# Nanobody design review: a TIGR04076 family protein

The target was a TIGR04076 family protein from Bacillota.

Target sequence: METEKCYDVKITILKKLKVEDIHKDYAKDNIPVICAKGQEGDEYISKNCEMPDKFCAGAWEGLKSKVALLASGGNSPYVKQDGTAIHSCNDGLHPVIYKLERIEA

Starting nanobody, numbered sequentially along the chain: QVQLQESGGGLVQPGGSLRLSCAASGLTDSILAMGWFRQAPGKEREFVAMIYTADGKTDYADSVKGRFTISRDNGKNTVYLQMDSLKPEDTAVYYCAARVFILVNPRKIKLIYSWGQGTQVTVSS

Predicted starting complex, target first:
């Protein structure tokens, strides 16, 4: 067992959500209802537990501990497939759902 | 940042049993897994067992499968190693280990081990 192993992790934008009732009630006038960064299906690779190039820093802030979990060889307690995790960014006004996948080869 | 306190080592006859404990303190939210490594005289430190914090999945070295069981308490900050059917080959210093993440900078995480000071297990007639 490698004591310093840090697996690479692929991050995929699965779904951009609208929460229109919440957005209408609480967002300032110029805040978009759907996240403007990236497109569904876009893929990024976290190598050596580092934020991928051109990845959203705000999303990384919410995902980095989950990337660390997978990179360590750990698994989500909620997802069917070992090595996969499903998480959102921290944004409550235009949330984005990400798939995280450990790259073992 | 993470401190580990082992207990439970000792002298035991072949075929006997021991239970090791390790309590973690400090920045325990950064712990991804806890477990045990061992080092016999003149040998390199080797993996024994690990339990992952998130899903409780366990992993064992082939040499201890079926004889050793790793478990954790409800708070998940204490792990135990139940060692049954002990052999002279199990004689070693046993180190508690925690796999932890640290922030190098906002863009980068590093995975390291935090180590306990070790506890001696001796299996001898």
């Amino acid at each position: 067992m490698e004591t310093e192993k840090c697996y690479d992790v692929k991050i995929t934008i699965l779904k951009k959500l609208k929460v229109e009732d919440i957005h209408k009630d609480y967002a300032k006038d110029n805040i978009p209802v759907i996240c403007a960064k990236g497109q569904e299906g876009d893929e990024y690779i976290s190598k050596n537990c580092e934020m991928p190039d051109k990845f959203c820093a705000g999303a990384w802030e919410g995902l980095k501990s989950k990337v660390a979990l997978l990179a360590s060889g750990g698994n989500s307690p909620y997802v069917k497939q070992d090595g996969t995790a499903i998480h959102s960014c921290n944004d409550g006004l235009h949330p984005v759902i990400y798939k995280l996948e450990r790259i073992e080869a | 940042q993470v401190q580990l306190q082992e207990s439970g080592g000792g002298l035991v006859q072949p075929g006997g049993s021991l239970r090791l404990s390790c309590a973690a303190s400090g920045l325990t939210d950064s712990i991804l897994a806890m477990g045990w490594f061992r080092q016999a005289p003149g040998k390199e430190r080797e993996f024994v067992a690990m339990i992952y914090t998130a899903d409780g999945k366990t992993d064992y070295a082939d040499s201890v499968k079926g004889r050793f069981t790793i478990s954790r308490d409800n708070g998940k900050n204490t792990v135990y190693l139940q060692m049954d059917s002990l052999k002279p080959e199990d004689t070693a210093v046993y180190y508690c280990a925690a796999r932890v993440f640290i922030l190098v900078n906002p863009r980068k995480i590093k995975l390291i081990y935090s180590w306990g000071q070790g506890t001696q297990v001796t299996v001898s007639s």

All structures and changes in binding reported here were computed, not measured.

## Round 1: Tyr52→Phe

The Tyr52→Phe variant showed improved predicted binding and became the baseline. In the binder's CDR2, Tyr52 had hydrogen-bonded to the backbone of target Ser72 and rested against the Gly73–Gly74 loop. Phenylalanine lost the bond but kept the packing. Glycines leave the backbone exposed to a flat ring, which probably mattered more than the hydroxyl.

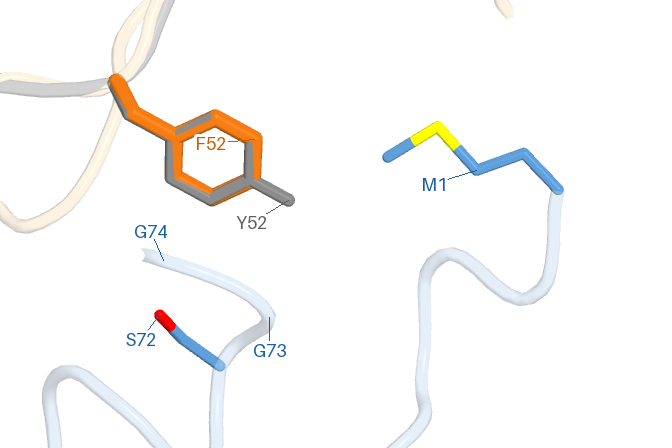
Tyr52→Phe beside target Ser72, Gly73 and Gly74, with the old side chain gray, the new one orange and target residues blue. Only one of the repeated predictions is pictured each time, with dashes for its possible hydrogen bonds; the text goes by what most predictions agree on, which may be fewer bonds.

## Round 2: Arg99→Thr/Phe101→Ile/Pro106→Met

These CDR3 replacements greatly weakened predicted binding. Arg99 had hydrogen-bonded to the backbone of target Glu4 and Lys5, whereas the shorter threonine only grazed Thr3. Ile101 kept target Ala68 but lost Ser65, and Met106 lacked proline's backbone bond to target Trp60. Any of these losses could have contributed.

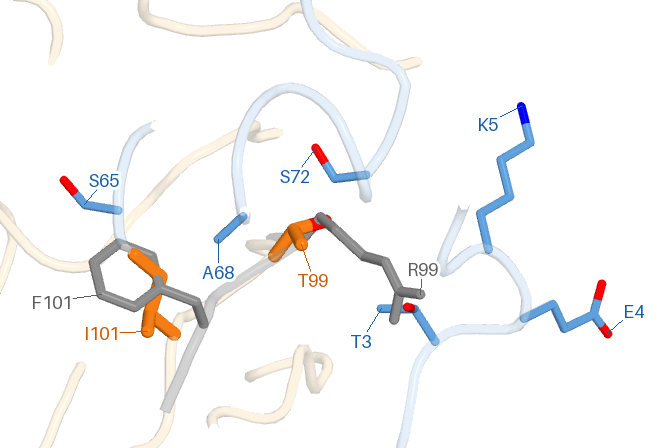
Phe101→Ile and Arg99→Thr with target Thr3, Glu4, Lys5, Ser65 and Ala68.

## Round 3: Phe101→Tyr

The model suggested that Phe101→Tyr had little effect on recognition, so phenylalanine stayed. Both rings lay against Ser65 and Ala68 on a target helix, and the added hydroxyl appeared to offer nothing.

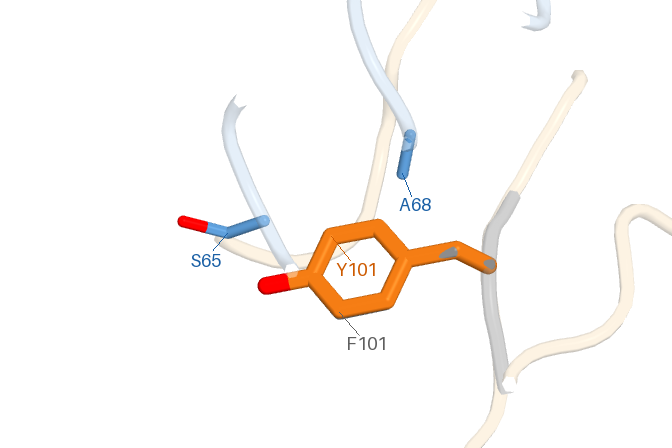
Phe101→Tyr with target Ser65 and Ala68.

## Round 4: Leu32→Tyr/Phe52→Arg/Arg99→Glu

This variant showed sharply reduced predicted binding, and could not be placed reliably on the target. In the baseline, CDR1's Leu32 sat against target Ala68, Leu69 and Ser72. Enlarging it, putting a charge on the glycine loop and reversing the charge of binder Arg99 were all plausible causes.

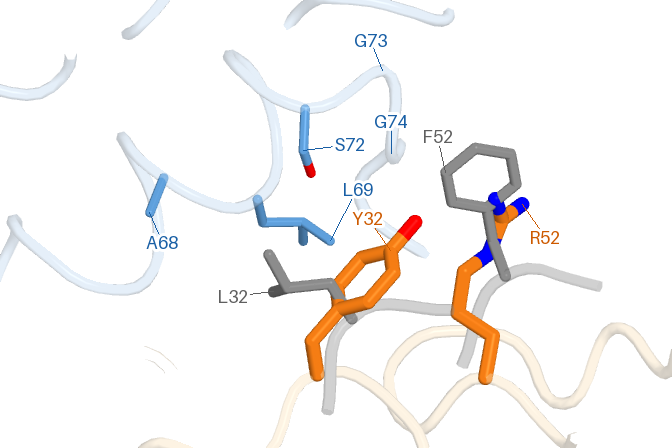
Leu32→Tyr and Phe52→Arg with target Ala68, Leu69, Ser72, Gly73 and Gly74.

## Round 5: Lys57→Thr/Asp59→Leu/Arg99→Gln

Together, these replacements weakened predicted binding. In CDR2, Lys57 had formed a salt bridge with target Asp82 and Asp59 had touched target Met1; neither successor held a steady contact. Gln99 lost arginine's bonds to the target backbone. New contacts between CDR3 and the target's N-terminus apparently did not compensate.

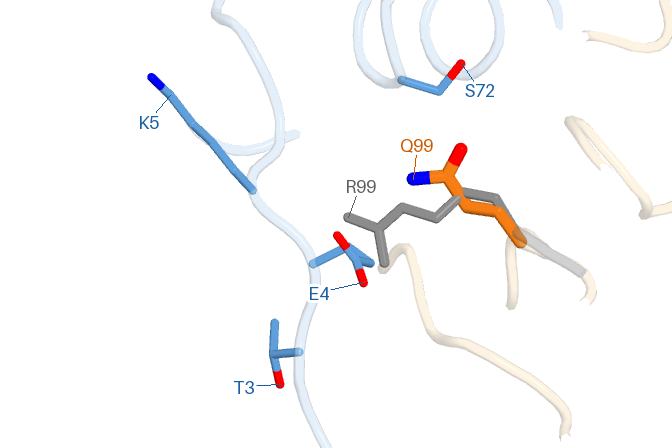
Arg99→Gln with target Thr3, Glu4, Lys5 and Ser72.

## Round 6: Phe52→Trp/Asp59→Lys/Ile109→Leu

The model suggested that this combination enhanced recognition, and it became the baseline. Trp52 kept the glycine packing and added a hydrogen bond to target Ser72. Lys59 had no stable partner. In CDR3, Leu109 retained the backbone bond to target Cys49 and contact with Lys64, but lost Ala68. Binder Arg107 also gained a salt bridge to target Asp53. Tryptophan's ring and donor made an attractive explanation, but its contribution was not isolated.

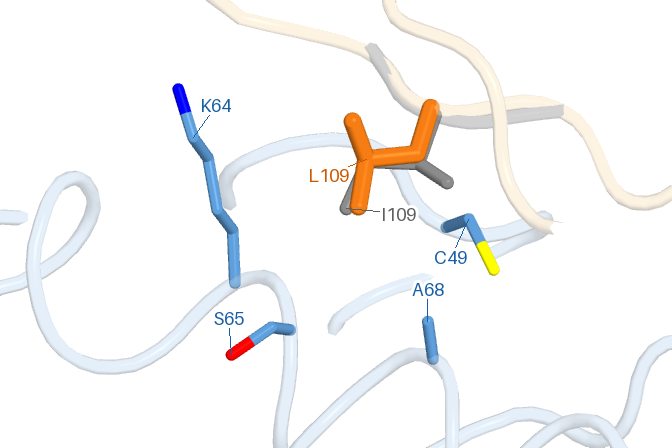
Ile109→Leu with target Cys49, Lys64, Ser65 and Ala68.

## Round 7: Ala54→Met/Asp55→Ile/Leu103→Met

This variant showed reduced predicted binding. In CDR2, Met54 touched target Leu69 and Pro77 as alanine had, while Ile55 spread along Asn75–Pro77 and removed a negative charge near target Asp82. Met103, like leucine, scarcely reached target Lys64. Binder Lys57, however, lost its salt bridge to Asp82 and approached the like-charged target Arg102, perhaps because bulkier neighbors shifted the loop.

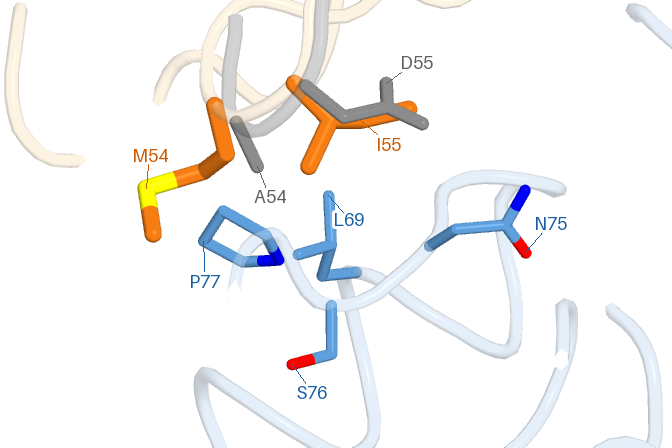
Asp55→Ile and Ala54→Met with target Leu69, Asn75, Ser76 and Pro77.

## Round 8: Trp52→Arg/Lys57→Arg/Lys108→Gly

These replacements severely weakened predicted binding and left the complex uncertain. They removed the ring from the glycine loop, altered the partner of target Asp82 and deleted the CDR3 side chain lying against target Glu50. Their separate effects could not be resolved.

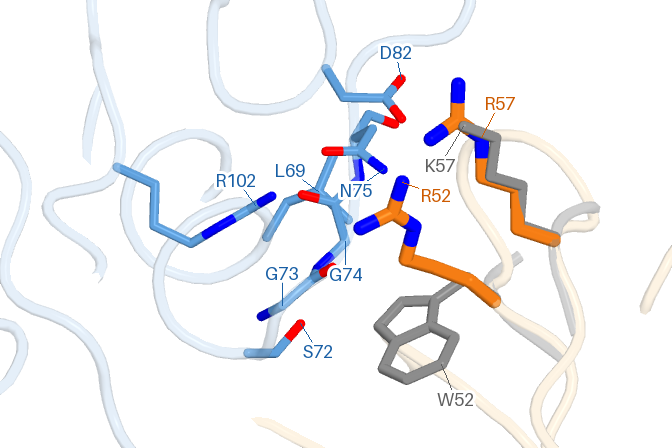
Trp52→Arg and Lys57→Arg laid onto the baseline's pose, with target Ser72, Gly73, Gly74, Asp82 and Arg102.

## Round 9: Leu103→Phe

The model suggested that Leu103→Phe hindered recognition. The ring, in CDR3, packed against target Lys64, which leucine had only brushed. The contacts did not explain the decline.

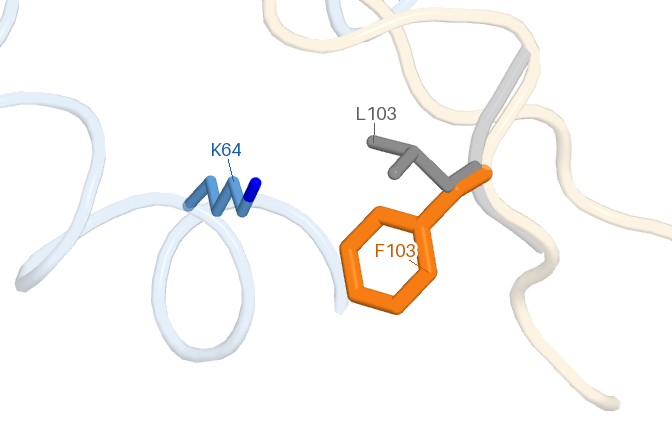
Leu103→Phe with target Lys64.

## Round 10: Leu32→Lys

The Leu32→Lys variant showed much poorer predicted binding. Lysine still touched target Ala68 and Leu69 and gained hydrogen bonds to Ser65, but lost Ser72. Those bonds probably could not repay the cost of drawing a charge out of water onto a largely nonpolar helix face.

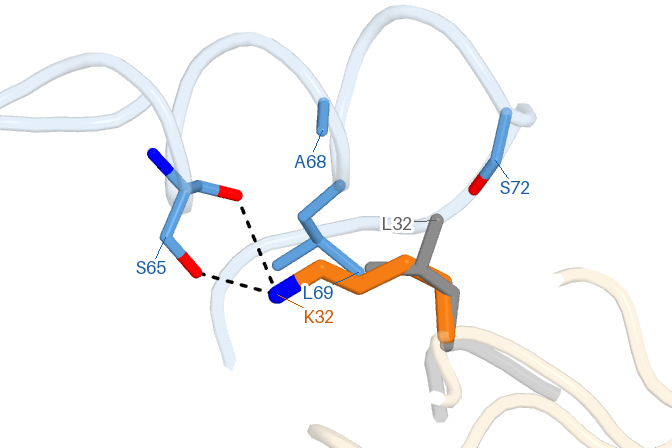
Leu32→Lys with target Ser65, Ala68, Leu69 and Ser72.

## Round 11: Arg99→Pro/Leu109→Trp/Leu111→Phe

This CDR3 combination greatly weakened predicted binding. Trp109 reached widely across the target, including Cys6, Trp60 and Val67. Phe111 kept leucine's contacts with target Cys6, Ala71 and Ser72 but exchanged Cys49 for Ala68. Pro99 lost arginine's hold on the target backbone. That loss, or crowding by the larger rings, may have outweighed the extra packing.

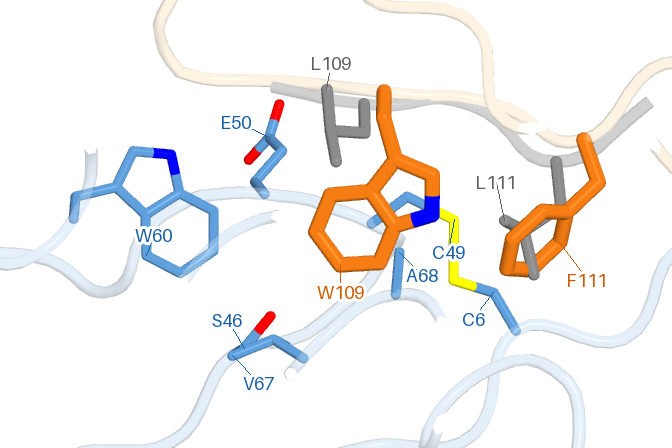
Leu109→Trp and Leu111→Phe with target Cys6, Cys49, Trp60, Val67 and Ala68.

## Round 12: Trp52→Arg

The model suggested that Trp52→Arg alone strongly hindered recognition. Arginine hydrogen-bonded to the backbone of target Gly73 and touched Gly74, but lost the Ser72 bond and the packing against Gly73. A flexible, charged chain seemed a poor substitute for a ring, which may also partly explain rounds 4 and 8.

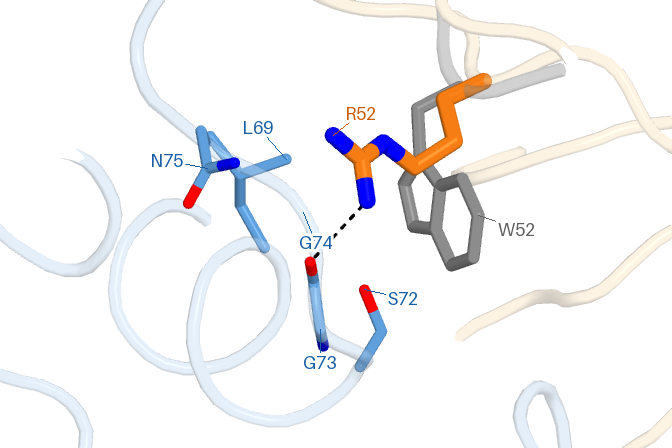
Trp52→Arg with target Ser72, Gly73 and Gly74.

## Round 13: Phe101→Leu

The Phe101→Leu variant showed reduced predicted binding. Like isoleucine earlier, leucine kept target Ala68 but not Ser65. Binder Leu32 also lost its contacts with the same helix. Since tyrosine had been tolerated, an aromatic ring here probably both covered the helix and helped seat CDR1.

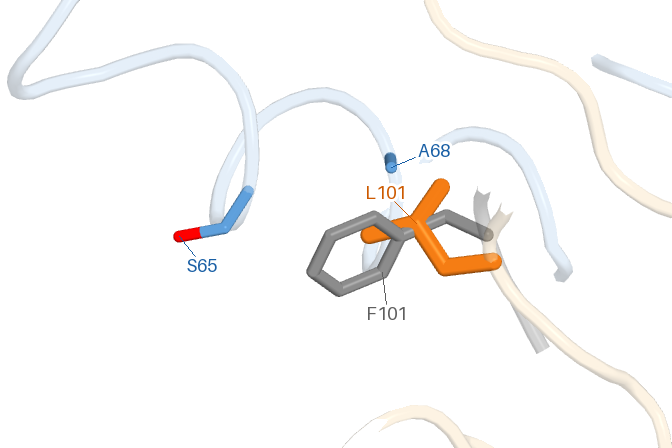
Phe101→Leu with target Ser65 and Ala68.

## Round 14: Tyr113→Trp

Tyr113→Trp left predicted binding essentially unchanged and was not kept. This CDR3 ring still packed against target Thr3 and bonded to its backbone, but traded a bond to the Thr3 side chain for one to Glu4. Either hydrogen-bonding aromatic seemed adequate.

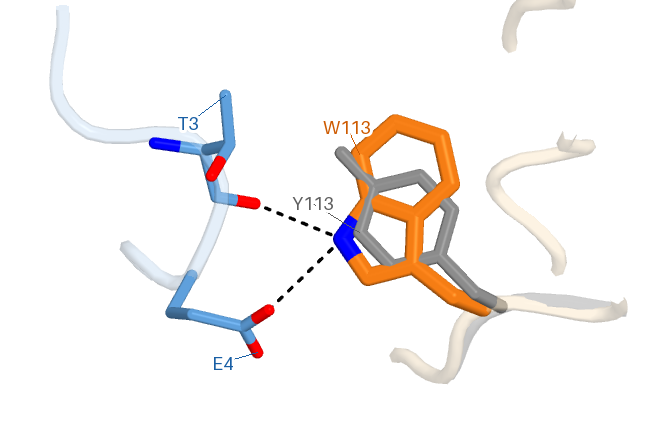
Tyr113→Trp with target Thr3 and Glu4.

## Round 15: Asp55→Asn/Arg107→Lys/Leu111→Asp

The model suggested that these replacements severely hindered recognition, and it found no dependable pose. The changes at binder positions 55 and 107 were fairly conservative, although Arg107 had engaged target Met51 and Asp53. Asp111 was the likeliest cause, untested alone, because it put a charge where leucine had nestled among target Cys6, Cys49 and Ala71.

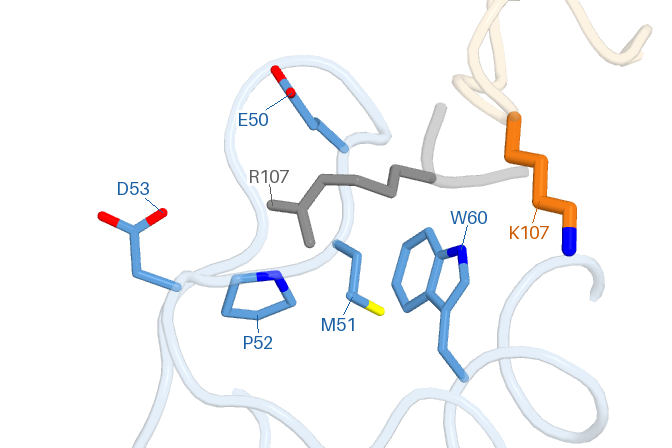
Arg107→Lys laid onto the baseline's pose, with target Glu50, Met51, Pro52 and Asp53.

## Round 16: Leu32→Gly/Trp52→Glu/Pro106→Leu

This variant showed far weaker predicted binding, with no trustworthy placement. It stripped nonpolar cover from the target's helix and glycine loop, and removed the proline whose backbone had bonded to target Trp60. The result agreed with the sensitivity of binder positions 32 and 52, but established nothing about Pro106 alone.

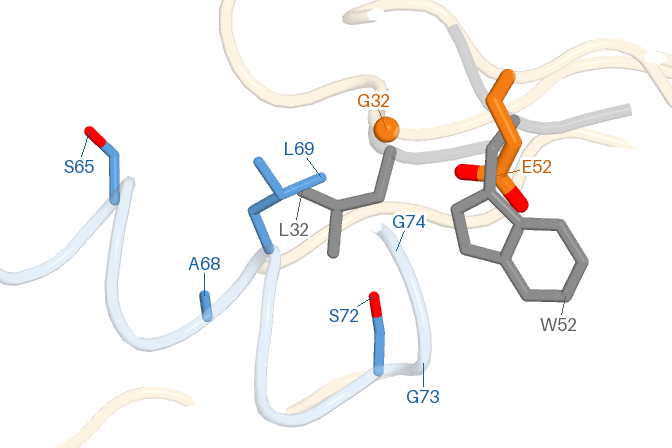
Trp52→Glu and Leu32→Gly with target Ala68, Leu69, Ser72, Gly73 and Gly74.

## Round 17: Arg107→Met

Arg107→Met left predicted binding about the same, and arginine was retained. Methionine gave up the salt bridge to target Asp53 and a side-chain hydrogen bond to Met51, while preserving backbone pairing and packing with Met51. The charge therefore seemed dispensable.

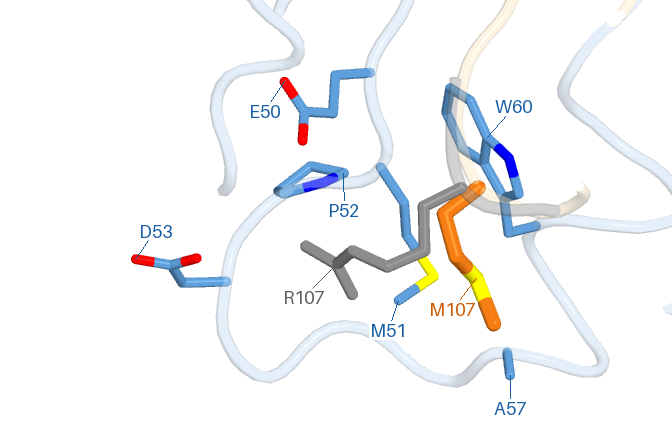
Arg107→Met with target Glu50, Met51, Pro52 and Asp53.

## Round 18: Ala54→Gly

The model suggested that Ala54→Gly enhanced recognition, and it became the baseline. Glycine only skimmed target Leu69 and Pro77, where alanine had packed. However, binder Asp55 gained backbone and side-chain hydrogen bonds with target Asn75, and Trp52 gained one to the Ser72 backbone. Removing the methyl group probably let CDR2 settle more favorably, despite the loss of binder Lys57's bridge to target Asp82.

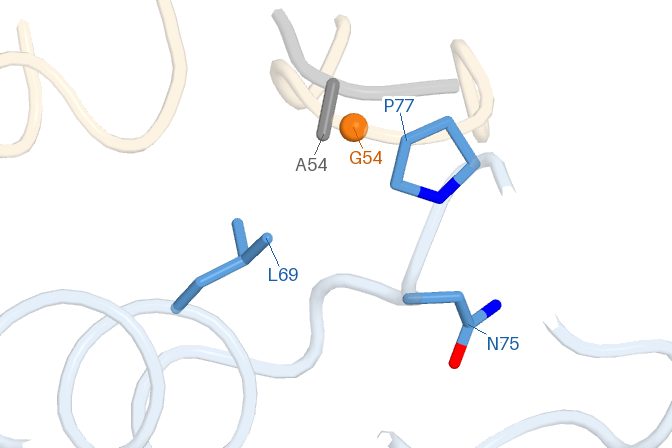
Ala54→Gly with target Leu69, Asn75 and Pro77.

## The resulting design

The best design carried Tyr52→Trp/Ala54→Gly/Asp59→Lys/Ile109→Leu. Its predicted binding was far better than the starting nanobody's, and its interface was modelled with confidence. In that model, binder Lys57 and Lys59 both formed salt bridges with target Glu2.

Final sequence: QVQLQESGGGLVQPGGSLRLSCAASGLTDSILAMGWFRQAPGKEREFVAMIWTGDGKTKYADSVKGRFTISRDNGKNTVYLQMDSLKPEDTAVYYCAARVFILVNPRKLKLIYSWGQGTQVTVSS

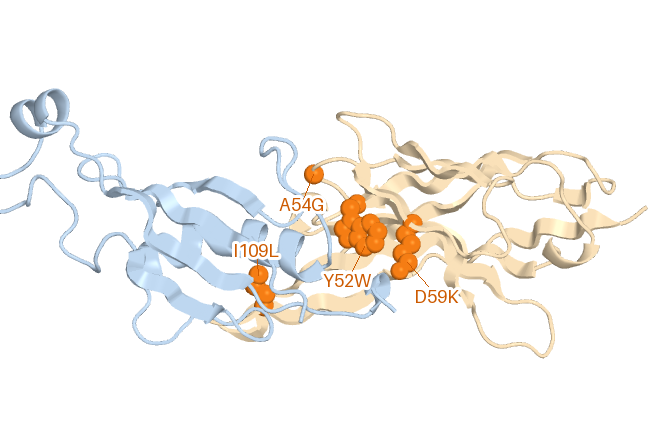
The final complex, with the target pale blue, the binder pale orange and side chains that differ from the start as orange spheres.

## What the predictions favored

The predictions favored nonpolar cover of the target's Ser65–Ser72 helix face, with leucine at binder position 32 and phenylalanine or tyrosine at 101. The adjoining glycine loop suited an aromatic ring at binder position 52, tryptophan in the best design. Glycine at 54 appeared to help binder Asp55 pair with target Asn75.

In CDR3, binder positions 107 and 109 held backbone bonds to target Met51 and Cys49, Leu111 filled the patch around target Cys6 and Ala71, and Arg99 bonded to the backbone near the target's N-terminus. Every variant replacing Arg99 or Leu111 fared worse, but always alongside other changes, so the case for keeping them was indirect. Binder position 107 tolerated methionine, and 113 tolerated tryptophan.

The predictions argued most clearly against a positive charge at binder positions 32 or 52, and also against leucine at 101 and phenylalanine at 103. Added bulk or extra contacts alone did not reliably improve predicted binding.